Packing a Small Helical Protein Against a Greasy Strand Surface with a Charged Rim

The bacterial protein E7000_07055, a member of the UPF0237 family, presents a binder with a mixed problem. The middle of the site is oily: strand residues Val4, Leu8, Leu38, Ile41 and Ile47 offer aliphatic side chains, and a helix adds Phe83, Leu84 and Tyr87. Around and between them sit charged groups, among them Arg2, Lys10, Arg34, Lys76, Glu80 and Lys88. A binder must cover the oily part with side chains that fit while placing polar or charged groups where the rim tolerates them. The structures discussed here are computer models, and the outcomes are scores computed from those models, not measurements.

The target's sequence is: MRCVLSVLGKDITGIVARVATTLAESGANIVDIRQSLLGEIFSMTMIVDLDEATAGFNEVQERLDGDAEALGVQIKLQREDLFLSMYKI

The binder is a 69-residue helical miniprotein, and its starting sequence is: SKKEKMKKIYSLIESRIIEIIKSKNGKSEESIDKIFKLLFLLTMVEQNEDEFAKYSEEDVEKIIDKILQ

Backbone model:
Amino acid sequence: MRCVLSVLGKDITGIVARVATTLAESGANIVDIRQSLLGEIFSMTMIVDLDEATAGFNEVQERLDGDAEALGVQIKLQREDLFLSMYKI
Amino acid sequence: SKKEKMKKIYSLIESRIIEIIKSKNGKSEESIDKIFKLLFLLTMVEQNEDEFAKYSEEDVEKIIDKILQ
């Protein structure tokens, strides 16, 4: 299951290492990483493939919520397939 | 060209994100949720350039407005 993982924060030091570790422990594959400075806020987006046999979407979301709290950033996990079906013109 | 059109689409989405960040309510839960939705759109456009190259800038603006509704 392909997802987009997004992070927002003033300081993203250590966020990549923390999130990548969580994803590896969840059996997820990181396909791509992008970092941007948007105004004064840092953003990072990852394209990830979840292995639902190892950890499903809700499990990974819960683990990432823990990372977000620990690091003081905002993290969102979103399914790719739901986006295209919801926003077609 | 496709390359120039995609740059315009990226710029349109990114400028909308920056507007929300700079707004008076830019740190609100609602604004952060909108920013995440637009980051998702930006990523999906990047991953599906052939599909989104078929859209006009006006079409992309409609998608943005629908997301932020």

In the starting model, the binder's second helix does most of the work. Its Phe36 lies against the target's Ser6, Leu8, Gln74, Ile75 and Lys76, while Phe40, Leu41 and Met44 gather around Phe83. Ile18 and Ile21 on the first helix cover Leu38, and Ile63 and Ile67 on the fourth reach Ile89 and Tyr87. Each variant below is compared with the baseline, the best design so far, which at first is this starting design.

The first variant is Gln47→Arg, on the second helix, and its predicted binding is essentially unchanged, so the baseline stays. Gln47 rests on the target's Ile47. Arg47 keeps that contact and adds a salt bridge with Glu80, but it also comes near Arg2, another positive charge. The attraction and the repulsion may roughly cancel.

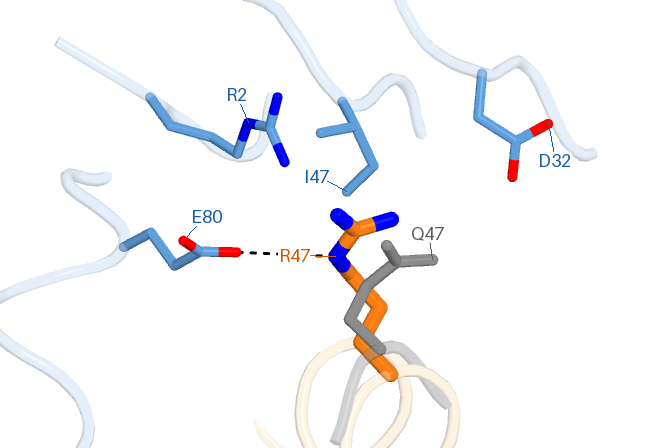
Close-up of Gln47→Arg, with the old side chain in gray, the new one in orange and the target's Arg2, Asp32, Ile47 and Glu80 in blue. In every panel, a dashed line is a polar contact in that particular model; the text goes by what most predictions agree on, which may be fewer bonds.

Next comes Ile32→Val, near the start of the second helix. The score barely separates it from the baseline, which is kept. Ile32 touches the target's Gln74, and Val32 does the same. The two side chains are both aliphatic and differ by one carbon, so a similar result is unsurprising.

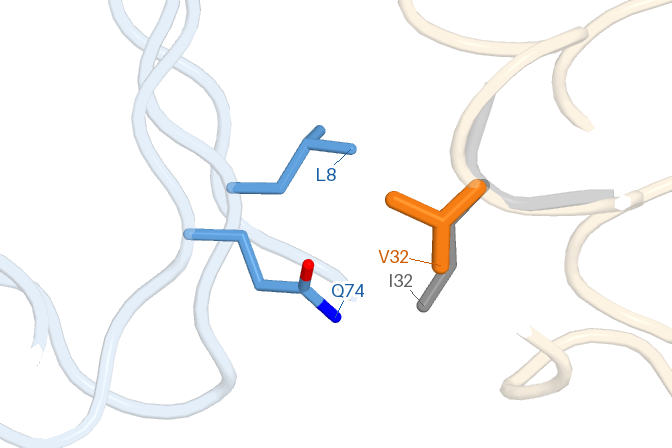
Ile32→Val on the second helix, shown with the target's Leu8 and Gln74.

Glu14→Trp places a large aromatic ring on the first helix. This variant is a poorer predicted binder, and the baseline is retained. Glu14 has no lasting contact with the target, whereas Trp14 lies against Ser36 and Leu38. In exchange, Ile18 loses its contact with Leu38 and Ile21 loses Ile41. The bulky ring probably displaces aliphatic packing that was already in place.

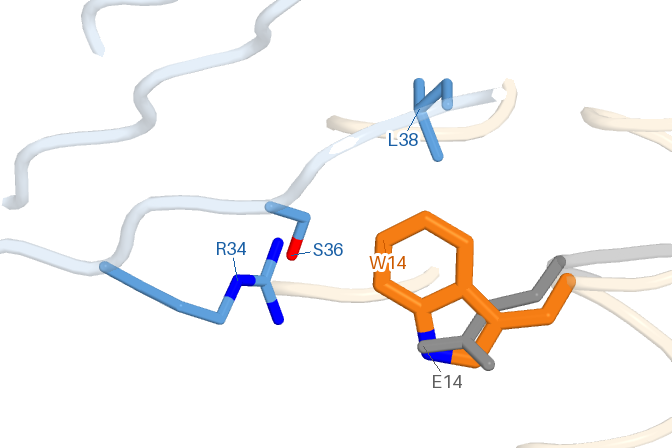
Glu14→Trp on the first helix, shown with the target's Arg34, Ser36 and Leu38.

In the fourth helix, Ile67→Val trims another aliphatic residue. It scores level with the baseline and is not carried forward. Ile67 packs against the ring of the target's Tyr87, and the slightly smaller Val67 still does. An oily side chain of either size seems adequate here.

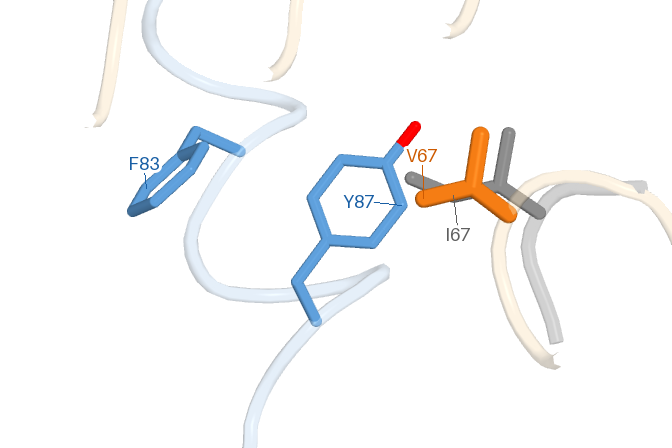
Ile67→Val on the fourth helix, shown with the target's Phe83 and Tyr87.

Phe52→Met changes a residue on the third helix, and predicted affinity hardly moves; the baseline stands. Phe52 makes only a glancing contact with the target's Phe83, and Met52 makes none that lasts. Elsewhere, Ile17 gains a contact with Leu38 and Met44 one with Leu84, while the backbone of Phe36 forms a hydrogen bond to Gln78. With so little contact at position 52 to begin with, there is probably little to lose.

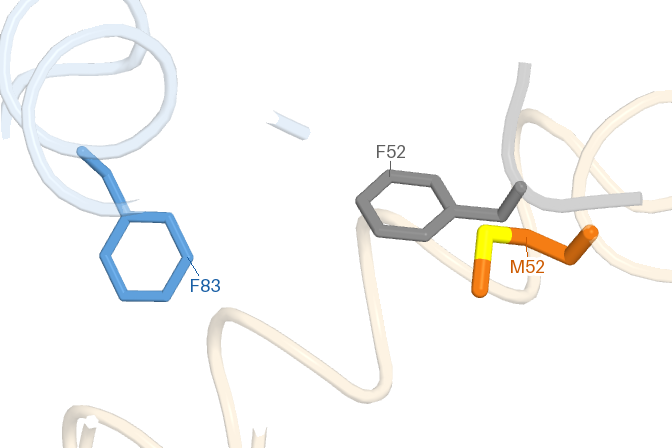
Phe52→Met on the third helix, shown with the target's Phe83.

The variant Phe36→Lys alters the middle of the second helix. It comes out far behind in the prediction, and the baseline is unchanged. Phe36 spreads over the target's Ser6, Leu8, Gln74, Ile75 and Lys76, the widest set of contacts in the design. For Lys36 the model gives no placement that can be trusted. The likely cost is the loss of a broad oily surface, replaced by a positive charge in a region that includes the target's own Lys76.

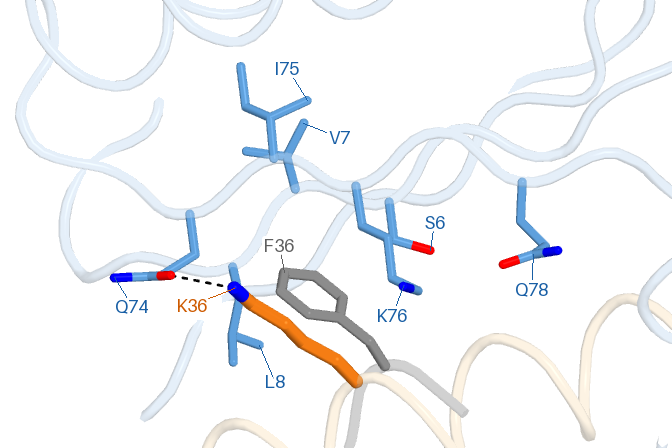
Phe36→Lys on the second helix, shown with the target's Ser6, Val7, Leu8, Gln74, Ile75, Lys76 and Gln78.

Lys27→Gly is a swap in a loop, and it leaves predicted binding about where it was, so the baseline continues. Lys27 sits near the target's Lys10, a pairing of like charges. Gly27 has no side chain and makes no steady contact. Removing the mild repulsion brings no visible gain, perhaps because the loop contributes little in either form.

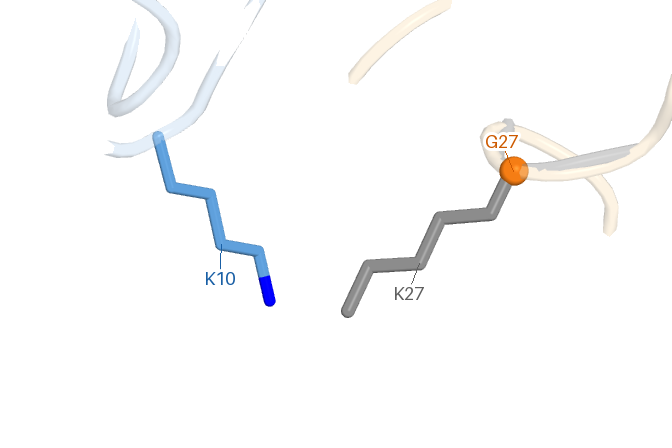
Lys27→Gly in the loop after the first helix, shown with the target's Lys10.

Ile18→Leu rearranges an aliphatic side chain on the first helix without changing its size. The score is about the same, and the swap is not adopted. Both Ile18 and Leu18 lie on the target's Leu38. This spot appears to ask for an aliphatic group without insisting on its branching.

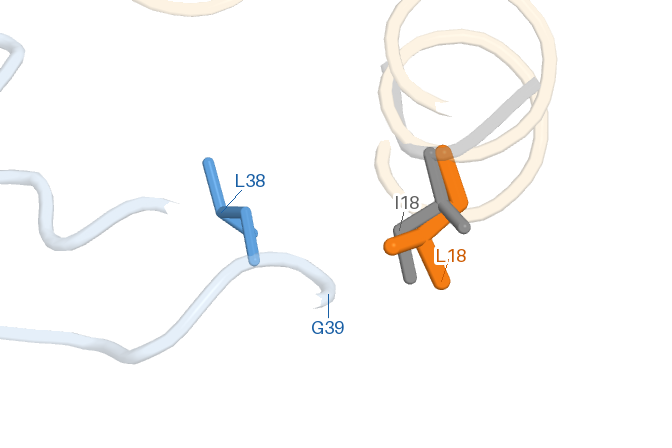
Ile18→Leu on the first helix, shown with the target's Leu38 and Gly39.

Phe40→Ala replaces an aromatic ring on the second helix with a single methyl group. The variant is a better predicted binder and becomes the new baseline. Phe40 touches the target's Val4, Gln78, Glu80 and Phe83; Ala40 keeps only Phe83. Its neighbors take up some of the surface: Lys37 now packs on Phe83, Met44 reaches Val4, and the backbone of Phe36 hydrogen-bonds to Gln78. A plausible reading is that the smaller residue leaves room for these neighbors to settle, which outweighs the contacts given up.

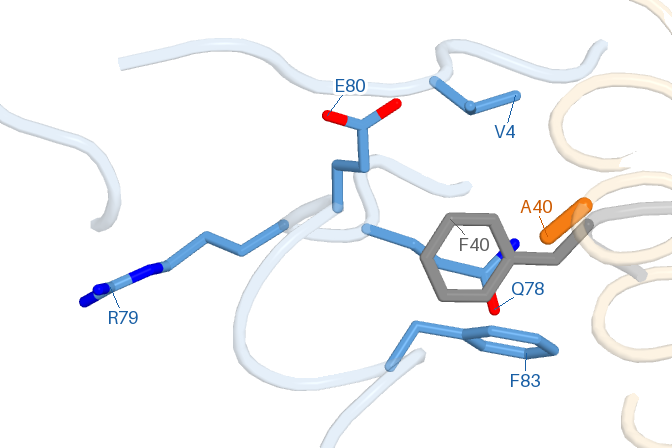
Phe40→Ala on the second helix, shown with the target's Val4, Gln78, Arg79, Glu80 and Phe83.

With Ala40 in place, Thr43→Leu is tried one turn further along. It is inferior by the score, and the baseline holds. Thr43 packs on the target's Val4 and Ile47. Leu43 instead touches Thr45, Met46 and Ile47, while Leu39 gains Ser43 and Gln47 gains a hydrogen bond to Asp32. Met44, however, loses Val4. More contacts are gained than lost, yet the prediction falls; the larger side chain may simply fit this spot less well.

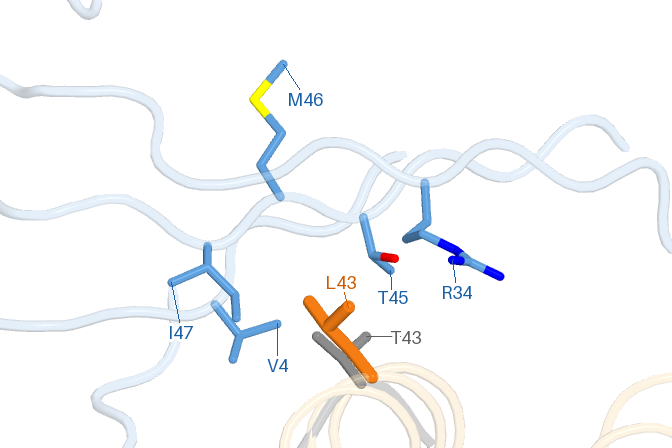
Thr43→Leu on the second helix, shown with the target's Val4, Arg34, Thr45, Met46 and Ile47.

Glu46→Arg reverses a charge on the second helix. Predicted affinity increases, and Arg46 joins the baseline. On paper this is unexpected: Glu46 forms a salt bridge with the target's Arg34, whereas Arg46 places a second positive charge beside it. Arg46 still packs against Arg34, but that contact was present before. The listed contacts do not explain the gain, and it is a caution against judging a swap by charge pairing alone.

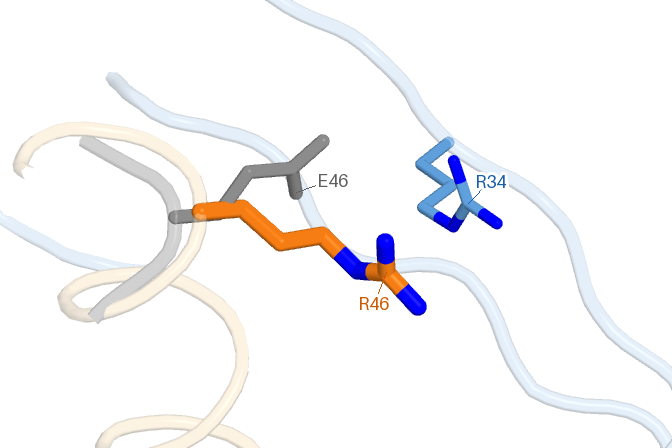
Glu46→Arg on the second helix, shown with the target's Arg34.

In Lys37→Leu, a charged residue on the second helix becomes an aliphatic one. The outcome is a near tie, and Lys37 remains in the baseline. Lys37 lies along the target's Phe83; Leu37 does too, and adds Tyr87. The extra oily contact might be balanced by the loss of a charged group that can also face water.

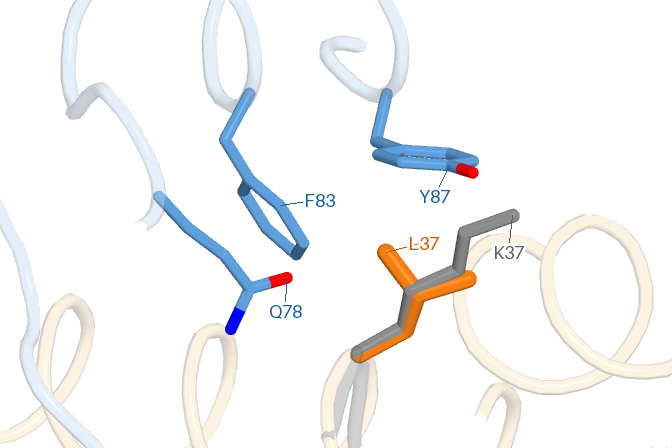
Lys37→Leu on the second helix, shown with the target's Gln78, Phe83 and Tyr87.

Leu41→Pro puts a proline within the second helix. Predicted binding is greatly reduced, and the swap is dropped. Leu41 packs on the target's Phe83, but the model offers no reliable position for Pro41. Proline lacks the backbone hydrogen that helices use in their internal bonding, so it probably disturbs the very helix that carries most of the interface.

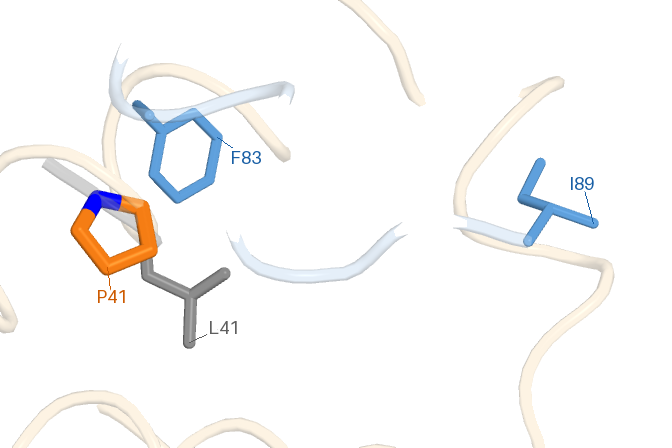
Leu41→Pro on the second helix, shown with the target's Phe83 and Ile89.

Ile67→Arg returns to the fourth helix, where valine was tried earlier. This time the variant is a much poorer predicted binder, and Ile67 stays. The contact with the target's Tyr87 disappears, and Arg67 finds no steady replacement. Losses spread to the second helix: Lys37 leaves Phe83, Met44 leaves Val4, and the backbone hydrogen bond from Phe36 to Gln78 is gone. Valine kept the oily contact and arginine does not, which suggests that a long charged group is unsuited to this position.

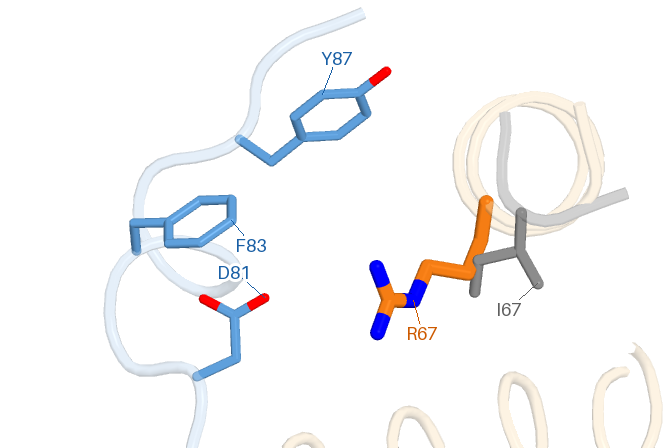
Ile67→Arg on the fourth helix, shown with the target's Asp81, Phe83 and Tyr87.

Gln47→His revisits the position where arginine was tried on the starting design. The variant comes out ahead in the prediction, and His47 enters the baseline. Gln47 and His47 both pack on the target's Ile47, and no other change in contact is recorded. The contacts therefore do not show where the advantage comes from.

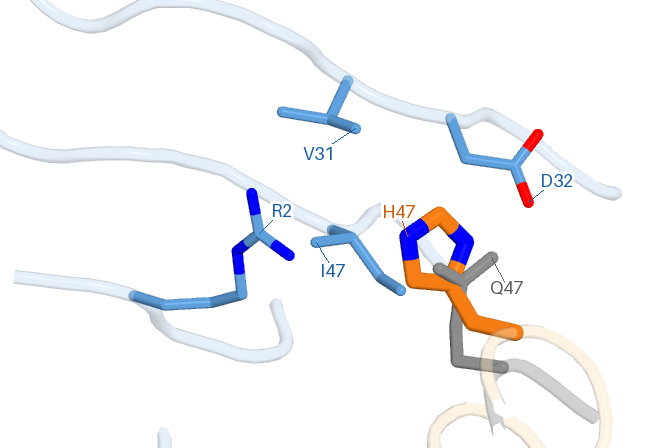
Gln47→His on the second helix, shown with the target's Arg2, Val31, Asp32 and Ile47.

Met44→Leu exchanges one oily side chain for another on the second helix. It ranks alongside the baseline, which keeps Met44. Met44 touches the target's Val4, Glu80, Phe83 and Leu84; Leu44 retains all but Leu84. The shared contacts probably matter more than the one at the edge.

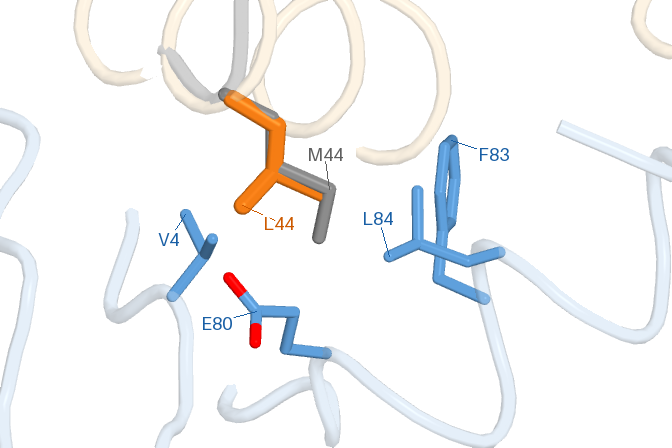
Met44→Leu on the second helix, shown with the target's Val4, Glu80, Phe83 and Leu84.

Lys37→Leu is then repeated, now on a baseline that contains His47. Once again predicted binding is unchanged, and lysine is kept. In this model Lys37 packs on the target's Phe83 and hydrogen-bonds to Tyr87. Leu37 gives up the hydrogen bond but packs on both rings. One kind of contact seems to stand in for the other, in line with the earlier tie.

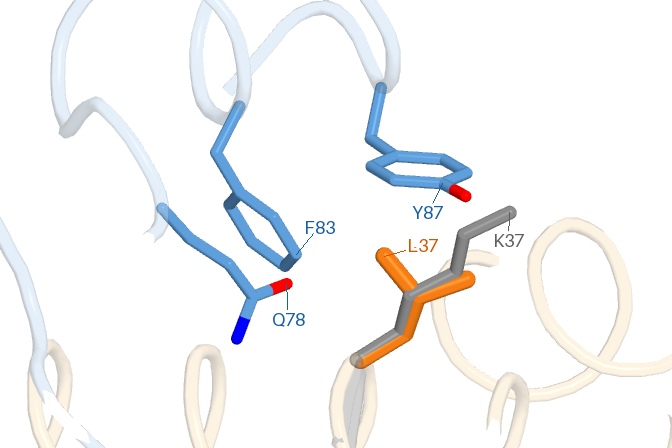
Lys37→Leu on the later baseline, shown with the target's Gln78, Phe83 and Tyr87.

Lys66→Asp reverses a charge on the fourth helix. The prediction shows no clear difference, and the baseline is not replaced. Lys66 packs on the target's Tyr87 but lies near Lys88, a like charge. Asp66 scarcely meets Tyr87, though it removes that repulsion, and Ile17 gains a contact with Leu38. The small loss and the small relief may offset each other.

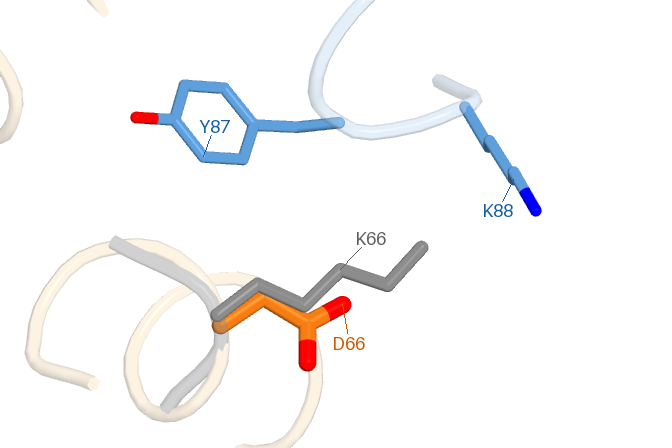
Lys66→Asp on the fourth helix, shown with the target's Tyr87 and Lys88.

Leu41→Thr tests a smaller, more polar residue where proline was tried before. It falls behind the baseline by the score, and Leu41 stays. Leu41 packs on the target's Phe83; Thr41 leaves that ring for Tyr87, where it also forms a hydrogen bond. Met44 and Phe52 shift toward Tyr87 too, while Lys37 loses its hydrogen bond there, Met44 loses Leu84 and Phe52 loses Ile89. The new polar contact does not appear to repay the lost oily packing.

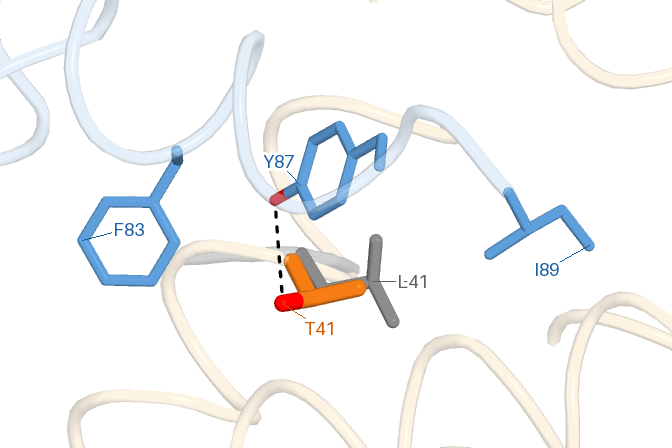
Leu41→Thr on the second helix, shown with the target's Phe83, Tyr87 and Ile89.

The overall best design is therefore the starting protein with Phe40→Ala, Glu46→Arg and Gln47→His, and it is far superior to the start by the score. Its sequence is: SKKEKMKKIYSLIESRIIEIIKSKNGKSEESIDKIFKLLALLTMVRHNEDEFAKYSEEDVEKIIDKILQ

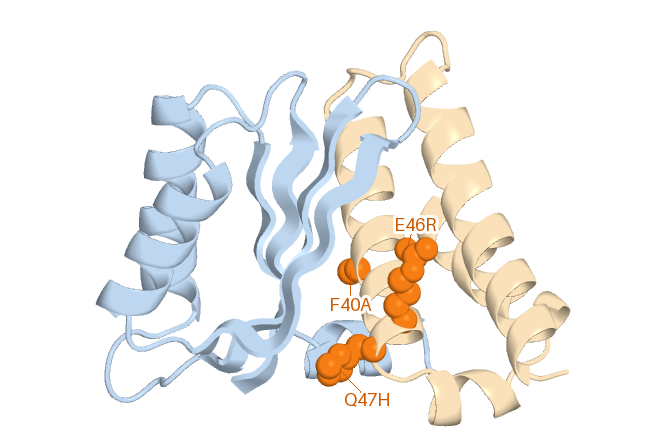
The whole modelled complex, with the target in pale blue, the binder in pale orange and the side chains that differ from the starting design as orange spheres.

What this target wants, as far as the predictions go, is a second helix that presents a well-fitted oily face. Position 36 favors a broad aromatic: Phe36 covers Ser6, Leu8, Gln74, Ile75 and Lys76, and lysine there is strongly disfavored. Position 41 favors leucine against Phe83, since both threonine and proline score worse. Position 44 accepts either methionine or leucine.

Bigger is not always better. Alanine is preferred to phenylalanine at position 40, and threonine to leucine at position 43, where the side chain faces Val4 and Ile47. Tryptophan at position 14 also costs predicted binding, apparently by disturbing the neighboring isoleucines.

On the flanking helices, the predictions favor aliphatic groups: isoleucine or leucine at position 18 against Leu38, and isoleucine or valine at position 67 against Tyr87. Arginine at position 67 is strongly disfavored.

The rim is more forgiving. Lysine and leucine tie at position 37, as do lysine and glycine at 27, and lysine and aspartate at 66. Arginine at position 46 and histidine at 47 are favored over the original residues, but the contacts do not say why, so they are better taken as observations about this design than as general rules. The clearest things to avoid are a charge in place of a well-packed oily residue, a proline within the central helix, and added bulk that pushes good neighbors aside.